Engineer: What is the target, and where is the site?

Analyst: It is a MaoC-like domain-containing protein from Mycobacteriales. The site is an exposed strand edge, with hydrophobic side chains and positively charged residues nearby.

Engineer: The target sequence is: MSSDATGPIDAATPRVGLRTFEDVAVGDDLPERTYELTRGDLVNYSGVSGDPNPIHWSDPVARSLAGLPEVVAHGMLTMGLGAGFVTDWSGDPGAITEYNVRFTSPVLVKETEPAKVDFTGRIKSVDAETRTAVVAITAKFEGKKIFGRATATVRLG

The starting minibinder, which receives every substitution, is: QRRRGRVVVKAEPSLPYLIRNVPTLSDAIEQAREALVEYVSEEVFERAVEKARSVVGLPPDAPLTPRERFKIGQAFNDVINAAEDAEQ

Folding the sequences together gives this model.
């Protein structure tokens, strides 16, 4: 059986070993990744995060309060996927020192199939004194960007 | 000296969320201007206003529904995202 219903942070195997600053250049792309979110993932995140807003688990409430046709993923959950996307690339889950996101388009999650969110990234700048890189993050749901001005500053080896 | 483990996180709410309670199109545009003044040029903002007006087709003082507020916010986001893409 295809168990393709993966959790929000069940990404490809993280890099082994910390990525070396000298191997990273402005304009480099991070490998693309696609994450899947299910209604069950949102229910779990509501419990773990303490954010019980019913727009994340009730279609009628999503319609009446948010004007959405169905349940929407938490913005913070999708931001968390972005953090893992970057740190899996860097090899150090504690490497992010600054992370900025403006939430834009929603990720709508049906009962019957996972929502797919596609992440890409590009190195916008590097800083030799701090040995950091700034990653510009793009995340898309059904071809629409879900973030504006999304950047993560990441420490490298 | 940098502090290990310290993270600065900034998460800005979506525009549909910020305008979720405004009563009219005019109010939504004003709220959007306040939210976007540091990030968006006047030219891009004016295009976003034009798009928002066309999407809902309402007079400036007509009351808005939650669906219309969402559409207005999304129209802004679409125009802004397109402008950001063009700058790359």
């Amino acid at each position: 059986m295809s168990s393709d219903a993966t959790g929000p942070i069940d990404a490809a195997t993280p890099r082994v070993g910390l990525r070396t600053f000298e191997d990273v250049a402005v304009g480099d792309d991070l490998p693309e990744r696609t994450y899947e979110l299910t209604r069950g993932d949102l229910v779990n995140y509501s419990g773990v995060s303490g954010d019980p807003n019913p727009i994340h688990w009730s279609d009628p409430v999503a319609r009446s309060l948010a004007g959405l046709p169905e349940v929407v993923a938490h913005g913070m959950l999708t931001m968390g996927l972005g953090a893992g996307f970057v740190t899996d690339w860097s090899g150090d889950p504690g490497a992010i020192t600054e992370y900025n996101v403006r939430f834009t388009s929603p990720v709508l999650v049906k009962e019957t199939e996972p929502a797919k969110v596609d992440f890409t990234g590009r190195i916008k700048s590097v800083d030799a004194e701090t040995r950091t890189a700034v990653v510009a993050i793009t995340a898309k749901f059904e071809g629409k960007k879900i973030f504006g001005r999304a950047t993560a500053t990441v420490r490298l080896g | 000296q940098r502090r290990r483990g310290r993270v600065v996180v900034k998460a800005e709410p979506s525009l549909p969320y910020l305008i979720r309670n405004v009563p009219t199109l005019s109010d939504a545009i004003e709220q959007a201007r306040e939210a976007l003044v540091e990030y968006v040029s006047e030219e891009v903002f004016e295009r976003a206003v034009e798009k928002a007006r066309s999407v809902v087709g309402l007079p400036p003082d007509a009351p808005l529904t939650p669906r219309e507020r969402f559409k207005i916010g999304q129209a802004f986001n679409d125009v802004i995202n397109a402008a950001e893409d063009a700058e790359q």

How do they meet?

Analyst: All structures and binding outcomes here are computer predictions, not measurements. The binder's first strand pairs with target Thr97 to Phe103, while its fourth helix lies against target Thr104 to Pro106 and reaches Arg102 and Lys145.

Engineer: I can only afford mutants that improve binding. Does Pro16 to Ser qualify?

Analyst: It qualifies: predicted binding goes up, making this the incumbent. Neither residue, in the binder's first helix, keeps contact with the target, so the contacts don't explain the gain.

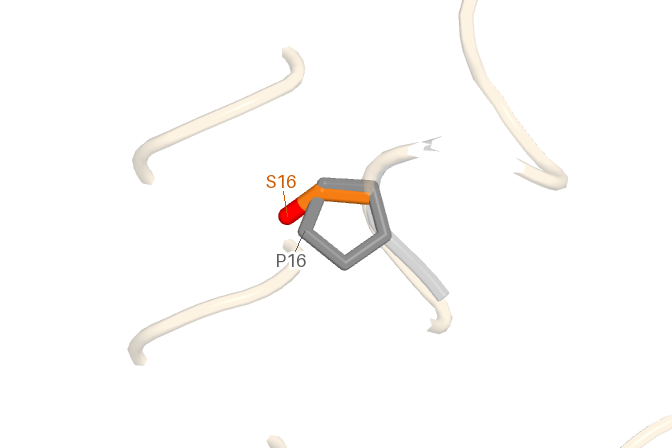
Pro16 to Ser, with the old side chain gray, the new one orange, and no target residue (blue in other close-ups) near enough to draw. These views use one predicted model apiece and draw its polar contacts as dashes; some don't hold up in repeat predictions, and the text doesn't count them.

Engineer: Does combining Arg2 to Glu, Val8 to Ile, Pro66 to Trp and Asn77 to Ala outperform the incumbent?

Analyst: No, it is predicted to underperform badly. Ile8 preserves the strand pairing, and Glu2 gives up only a glancing contact. In the fourth helix, Trp66 rests on target Gly67, Leu68 and Pro69, which proline at most grazed, while Ala77 loses most of the contact with target Thr104. No single substitution can be blamed.

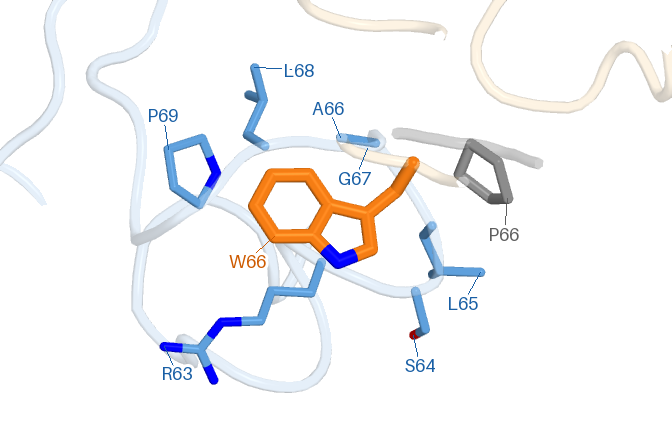
Pro66 to Trp, beside target Arg63 through Pro69.

Engineer: How does Glu12 to Met with Glu84 to Gln compare with the incumbent?

Analyst: It binds more weakly in the prediction. Met12 keeps the backbone hydrogen bonds and still lies against target Arg102. Gln84 trades salt bridges to target Arg102 and Lys145 for a hydrogen bond to the arginine. Both substitutions remove negative charge beside a positive patch, a plausible cause.

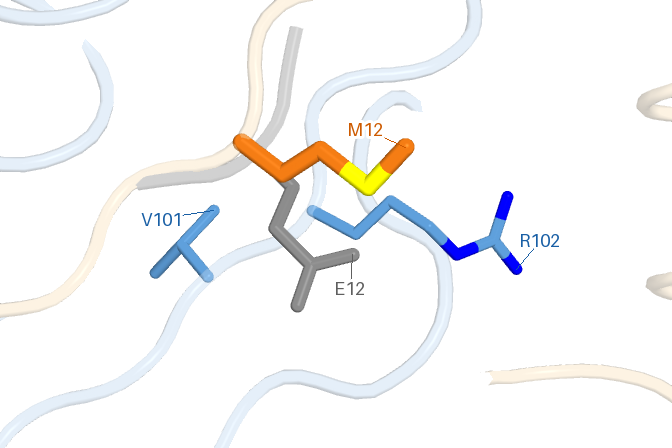
Glu12 to Met, beside target Val101 and Arg102.

Engineer: Is Ala11 to Arg with Glu84 to Ser a stronger or weaker binder than the incumbent?

Analyst: A much weaker one, as modelled. Ala11 tucks against target Met79 and Phe103; arginine reaches Met76 and Phe103, bringing a long, charged side chain into hydrophobic surroundings. Ser84 forfeits the salt bridges. Either could be costly.

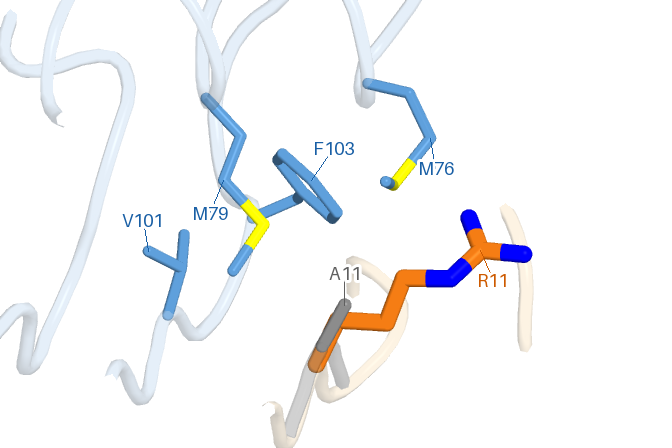
Ala11 to Arg, near target Met76, Met79, Val101 and Phe103.

Engineer: Does Val8 to Thr with Asn81 to Tyr bind more tightly than the incumbent?

Analyst: No, the prediction is about as tight, so the incumbent stays. Thr8, branched like valine, retains the strand pairing. Asn81 touches target Lys145; tyrosine adds hydrogen bonds to target Thr104 and the Phe147 backbone, without a net benefit for the pair.

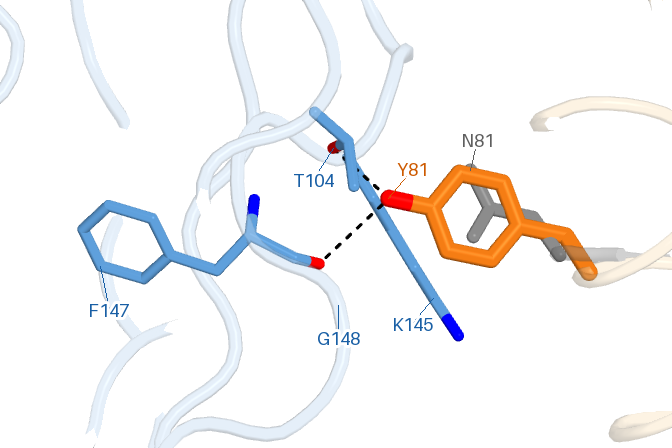
Asn81 to Tyr, near target Thr104, Lys145 and Phe147.

Engineer: Say whether Val7 to Ile raises binding.

Analyst: It doesn't; computed binding is flat, and valine stays. Just before the binder's strand, Val7 sits against target Ile96, whereas isoleucine only brushes Ile96 and Thr97. Binder Val9 also leaves target Met79, apparently at little cost.

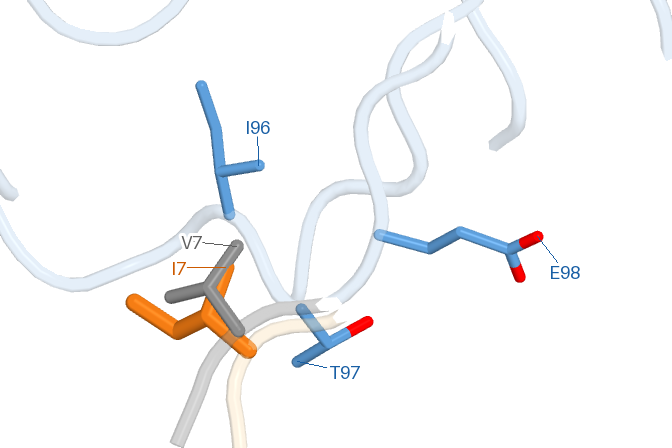
Val7 to Ile, beside target Ile96, Thr97 and Glu98.

Engineer: Does Ala11 to Pro with Tyr39 to Asp earn a place in my budget?

Analyst: It doesn't; predicted binding is about level. Compact Pro11 keeps target Phe103 and exchanges Met79 for Met76. In a binder loop, Tyr39's contact with target Arg102 gives way to an aspartate salt bridge with target Arg149. Their separate effects are unknown.

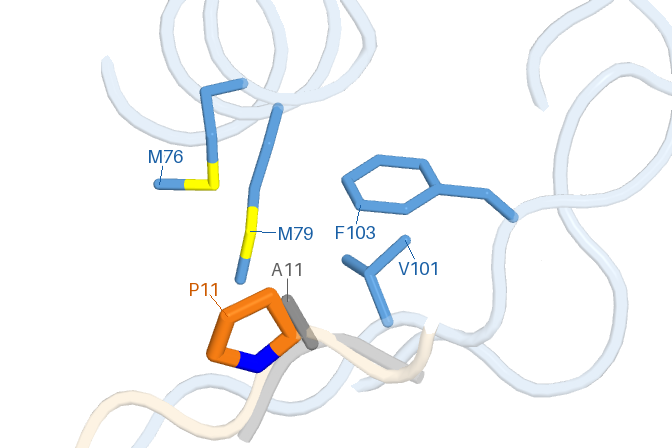
Ala11 to Pro, near target Met76, Met79, Val101 and Phe103.

Engineer: Does Val22 to Ala outperform the incumbent?

Analyst: No, they are expected to perform alike, so valine remains. This loop position has no lasting target contact either way. Binder Asn77 gains a hydrogen bond to the target's Thr104 backbone, to no evident advantage.

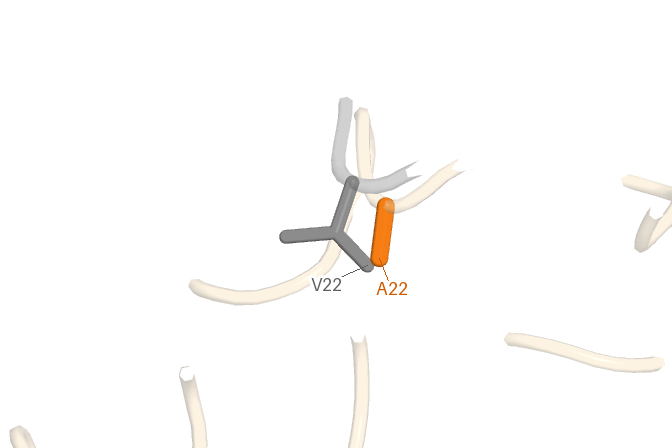
Val22 to Ala, with no target residue close enough to draw.

Engineer: Describe how Glu12 to Asp with Asp78 to Arg binds relative to the incumbent.

Analyst: More weakly, the prediction says. Asp12 retains glutamate's charge and contacts. In the fourth helix, Asp78 forms a salt bridge with target Lys144, while arginine finds no stable partner. The charge reversal is the likelier cause, though it isn't isolated.

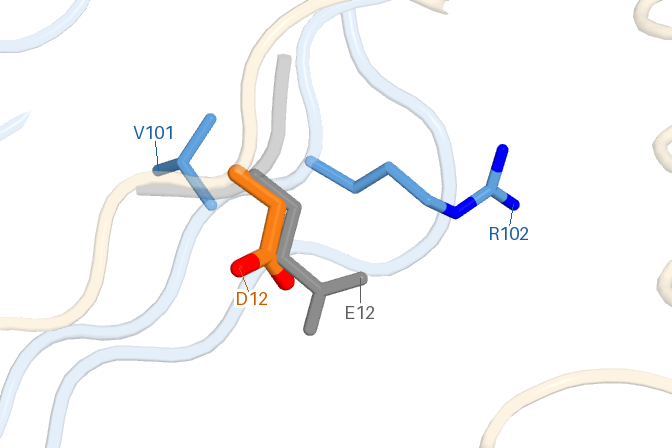
Glu12 to Asp, beside target Val101 and Arg102.

Engineer: Is Gln74 to Tyr stronger or weaker than the incumbent?

Analyst: Weaker, by prediction. From the fourth helix, Gln74 hydrogen-bonds to target Ser105. Tyrosine bonds to target Lys144 instead, and binder Val9 loses target Met79. The slim, flexible amide probably fits beside Ser105 better than a rigid ring.

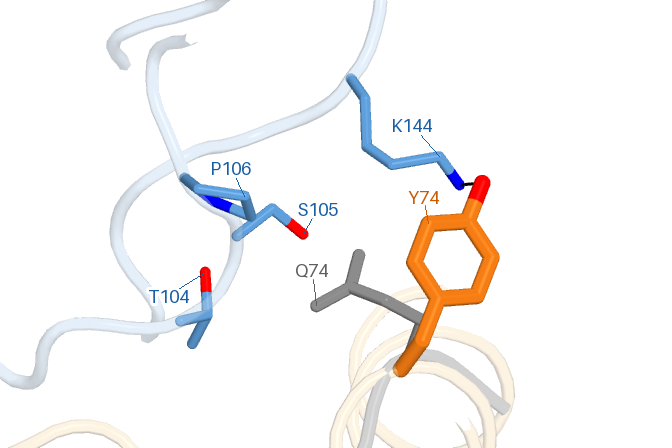
Gln74 to Tyr, near target Thr104, Ser105, Pro106 and Lys144.

Engineer: Does Gln31 to Val with Asn81 to Leu bind more tightly than the incumbent?

Analyst: Yes, it is modelled as tighter, and both substitutions carry forward. Position 31, in the second helix, makes no sustained target contact. Leu81 touches target Thr104 as well as Lys145, and may suit their nonpolar portions. The tyrosine mutant reached both without improving, however, so Val31 could matter too.

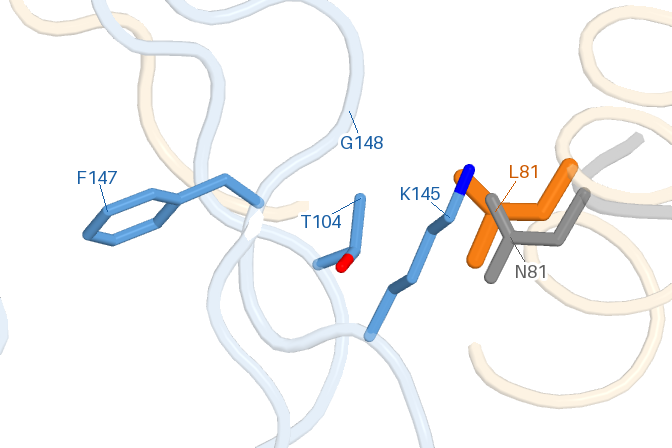
Asn81 to Leu, near target Thr104, Lys145 and Phe147.

Engineer: Say whether Val37 to Pro, Val44 to Thr, Arg67 to Glu and Ile80 to Val together raise binding.

Analyst: They do in the prediction, giving a new incumbent. Loop residue 37, previously out of contact, now meets target Arg102, and Glu67 settles against target Gly67, which arginine only skimmed. Thr44 stays clear of the target, and Val80 grazes Arg102 as isoleucine did. Binder Lys10 and Tyr39 also pick up target Asn100 and Arg149, respectively. The credit belongs to the set.

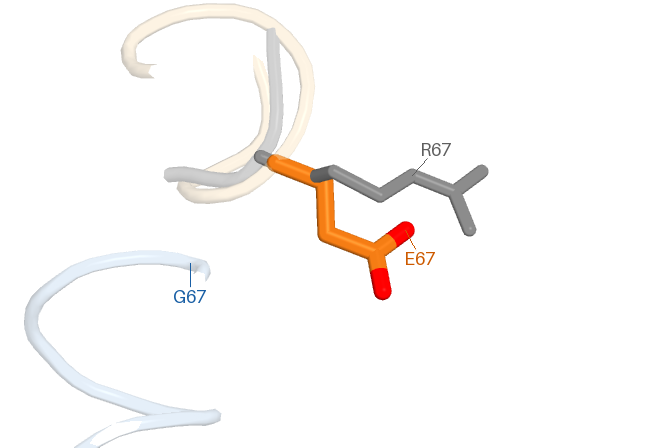
Arg67 to Glu, beside target Gly67.

Engineer: On the same budget, does combining Val7 to Met, Glu12 to Pro, Pro13 to Val and Leu15 to Lys qualify?

Analyst: It doesn't; predicted binding drops sharply. The binder shifts, and none of the four new residues holds on to the target. Glu12's backbone bonds to target Val101 and Phe103 vanish, as does part of the pairing at binder Val8 and Lys10. Proline lacks a backbone amide hydrogen, which could explain this, although the other substitutions may contribute.

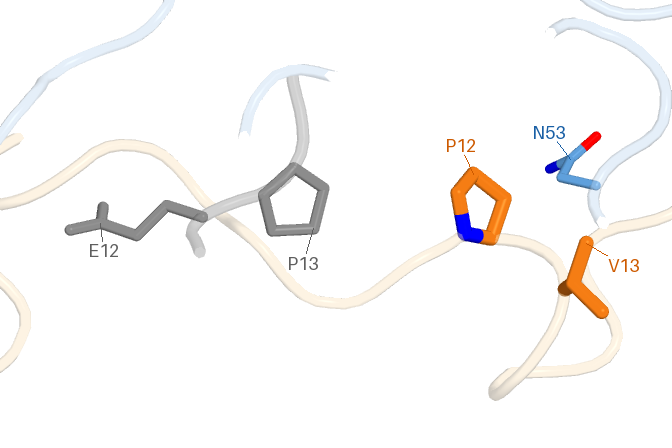
Glu12 to Pro and Pro13 to Val, with the old binder overlaid on the new pose and target Asn53 drawn.

Engineer: Does Ala11 to Ile outperform the incumbent?

Analyst: No, it underperforms in the model. Isoleucine adds target Met76 and Val101 to alanine's contacts, but binder Glu12 loses its backbone bond to target Phe103, and binder Ser14 rearranges. The extra bulk seems to pry at the strand, consistent with the small proline being tolerated.

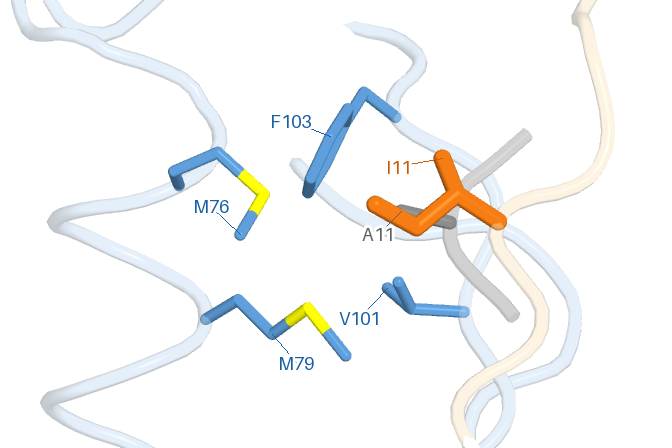
Ala11 to Ile, near target Met76, Met79, Val101 and Phe103.

Engineer: How does Ser14 to Met with Glu67 to Ala compare with the incumbent?

Analyst: It is expected to bind more weakly. Just past the strand, Met14 extends serine's contacts with target Phe103 and Thr104 to Ser105 and Pro106, while Ala67 hardly reaches target Gly67. Crowding at one position or lost contact at the other could be responsible.

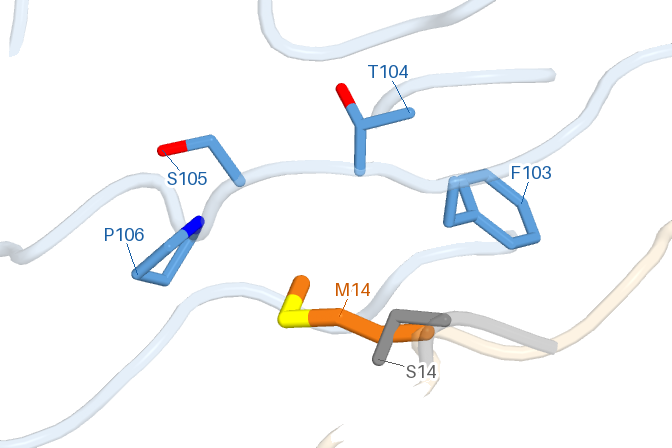
Ser14 to Met, beside target Phe103 through Pro106.

Engineer: Which describes Val80 to Trp against the incumbent, stronger or weaker?

Analyst: Weaker, as computed. Tryptophan, like valine, only skims target Arg102 from the fourth helix. Despite new contacts elsewhere, binder Pro37 loses that arginine and binder Lys10 loses target Asn100, suggesting that the ring displaces its neighbours.

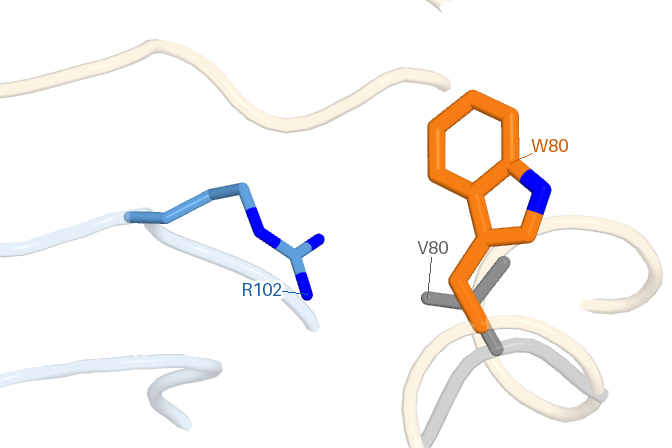
Val80 to Trp, beside target Arg102.

Engineer: Which design is best overall?

Analyst: The one carrying Pro16 to Ser, Gln31 to Val, Val37 to Pro, Val44 to Thr, Arg67 to Glu, Ile80 to Val and Asn81 to Leu. It is predicted to bind far better than the start, with a confidently modelled interface.

Its sequence is: QRRRGRVVVKAEPSLSYLIRNVPTLSDAIEVAREALPEYVSEETFERAVEKARSVVGLPPDAPLTPEERFKIGQAFNDVVLAAEDAEQ

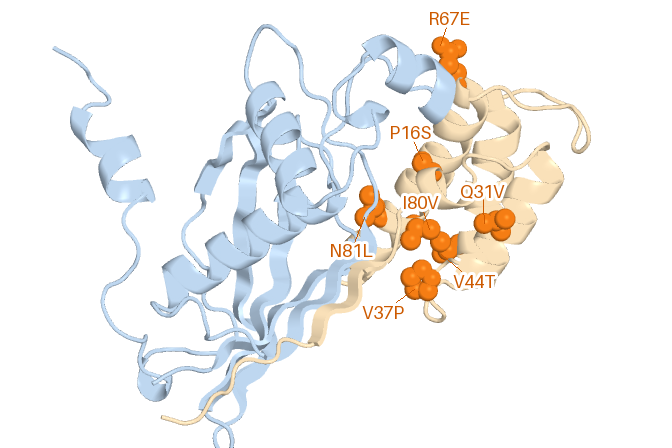
The final complex, with the target pale blue, the binder pale orange and side chains that differ from the start as orange spheres.

Engineer: So what does this target want from a binder?

Analyst: The predictions favor a strand whose positions 8, 10 and 12 pair through their backbones with target Thr97 to Phe103, with a small residue at 11 facing target Met79 and Phe103. Along the binder's fourth helix, they favor Phe70 against target Leu68 and Pro106, glutamine at 74 for target Ser105, and Asn77 and Leu81 over target Thr104. Acidic residues at 78, 84, 85 and 87 complement target Lys144, Arg102, Lys145 and Arg149, respectively.

They disfavor bulk at binder positions 11, 74 and 80. Less certainly, since the evidence comes from combined substitutions, they argue against proline at 12 and against removing the negative charge at 78 or 84.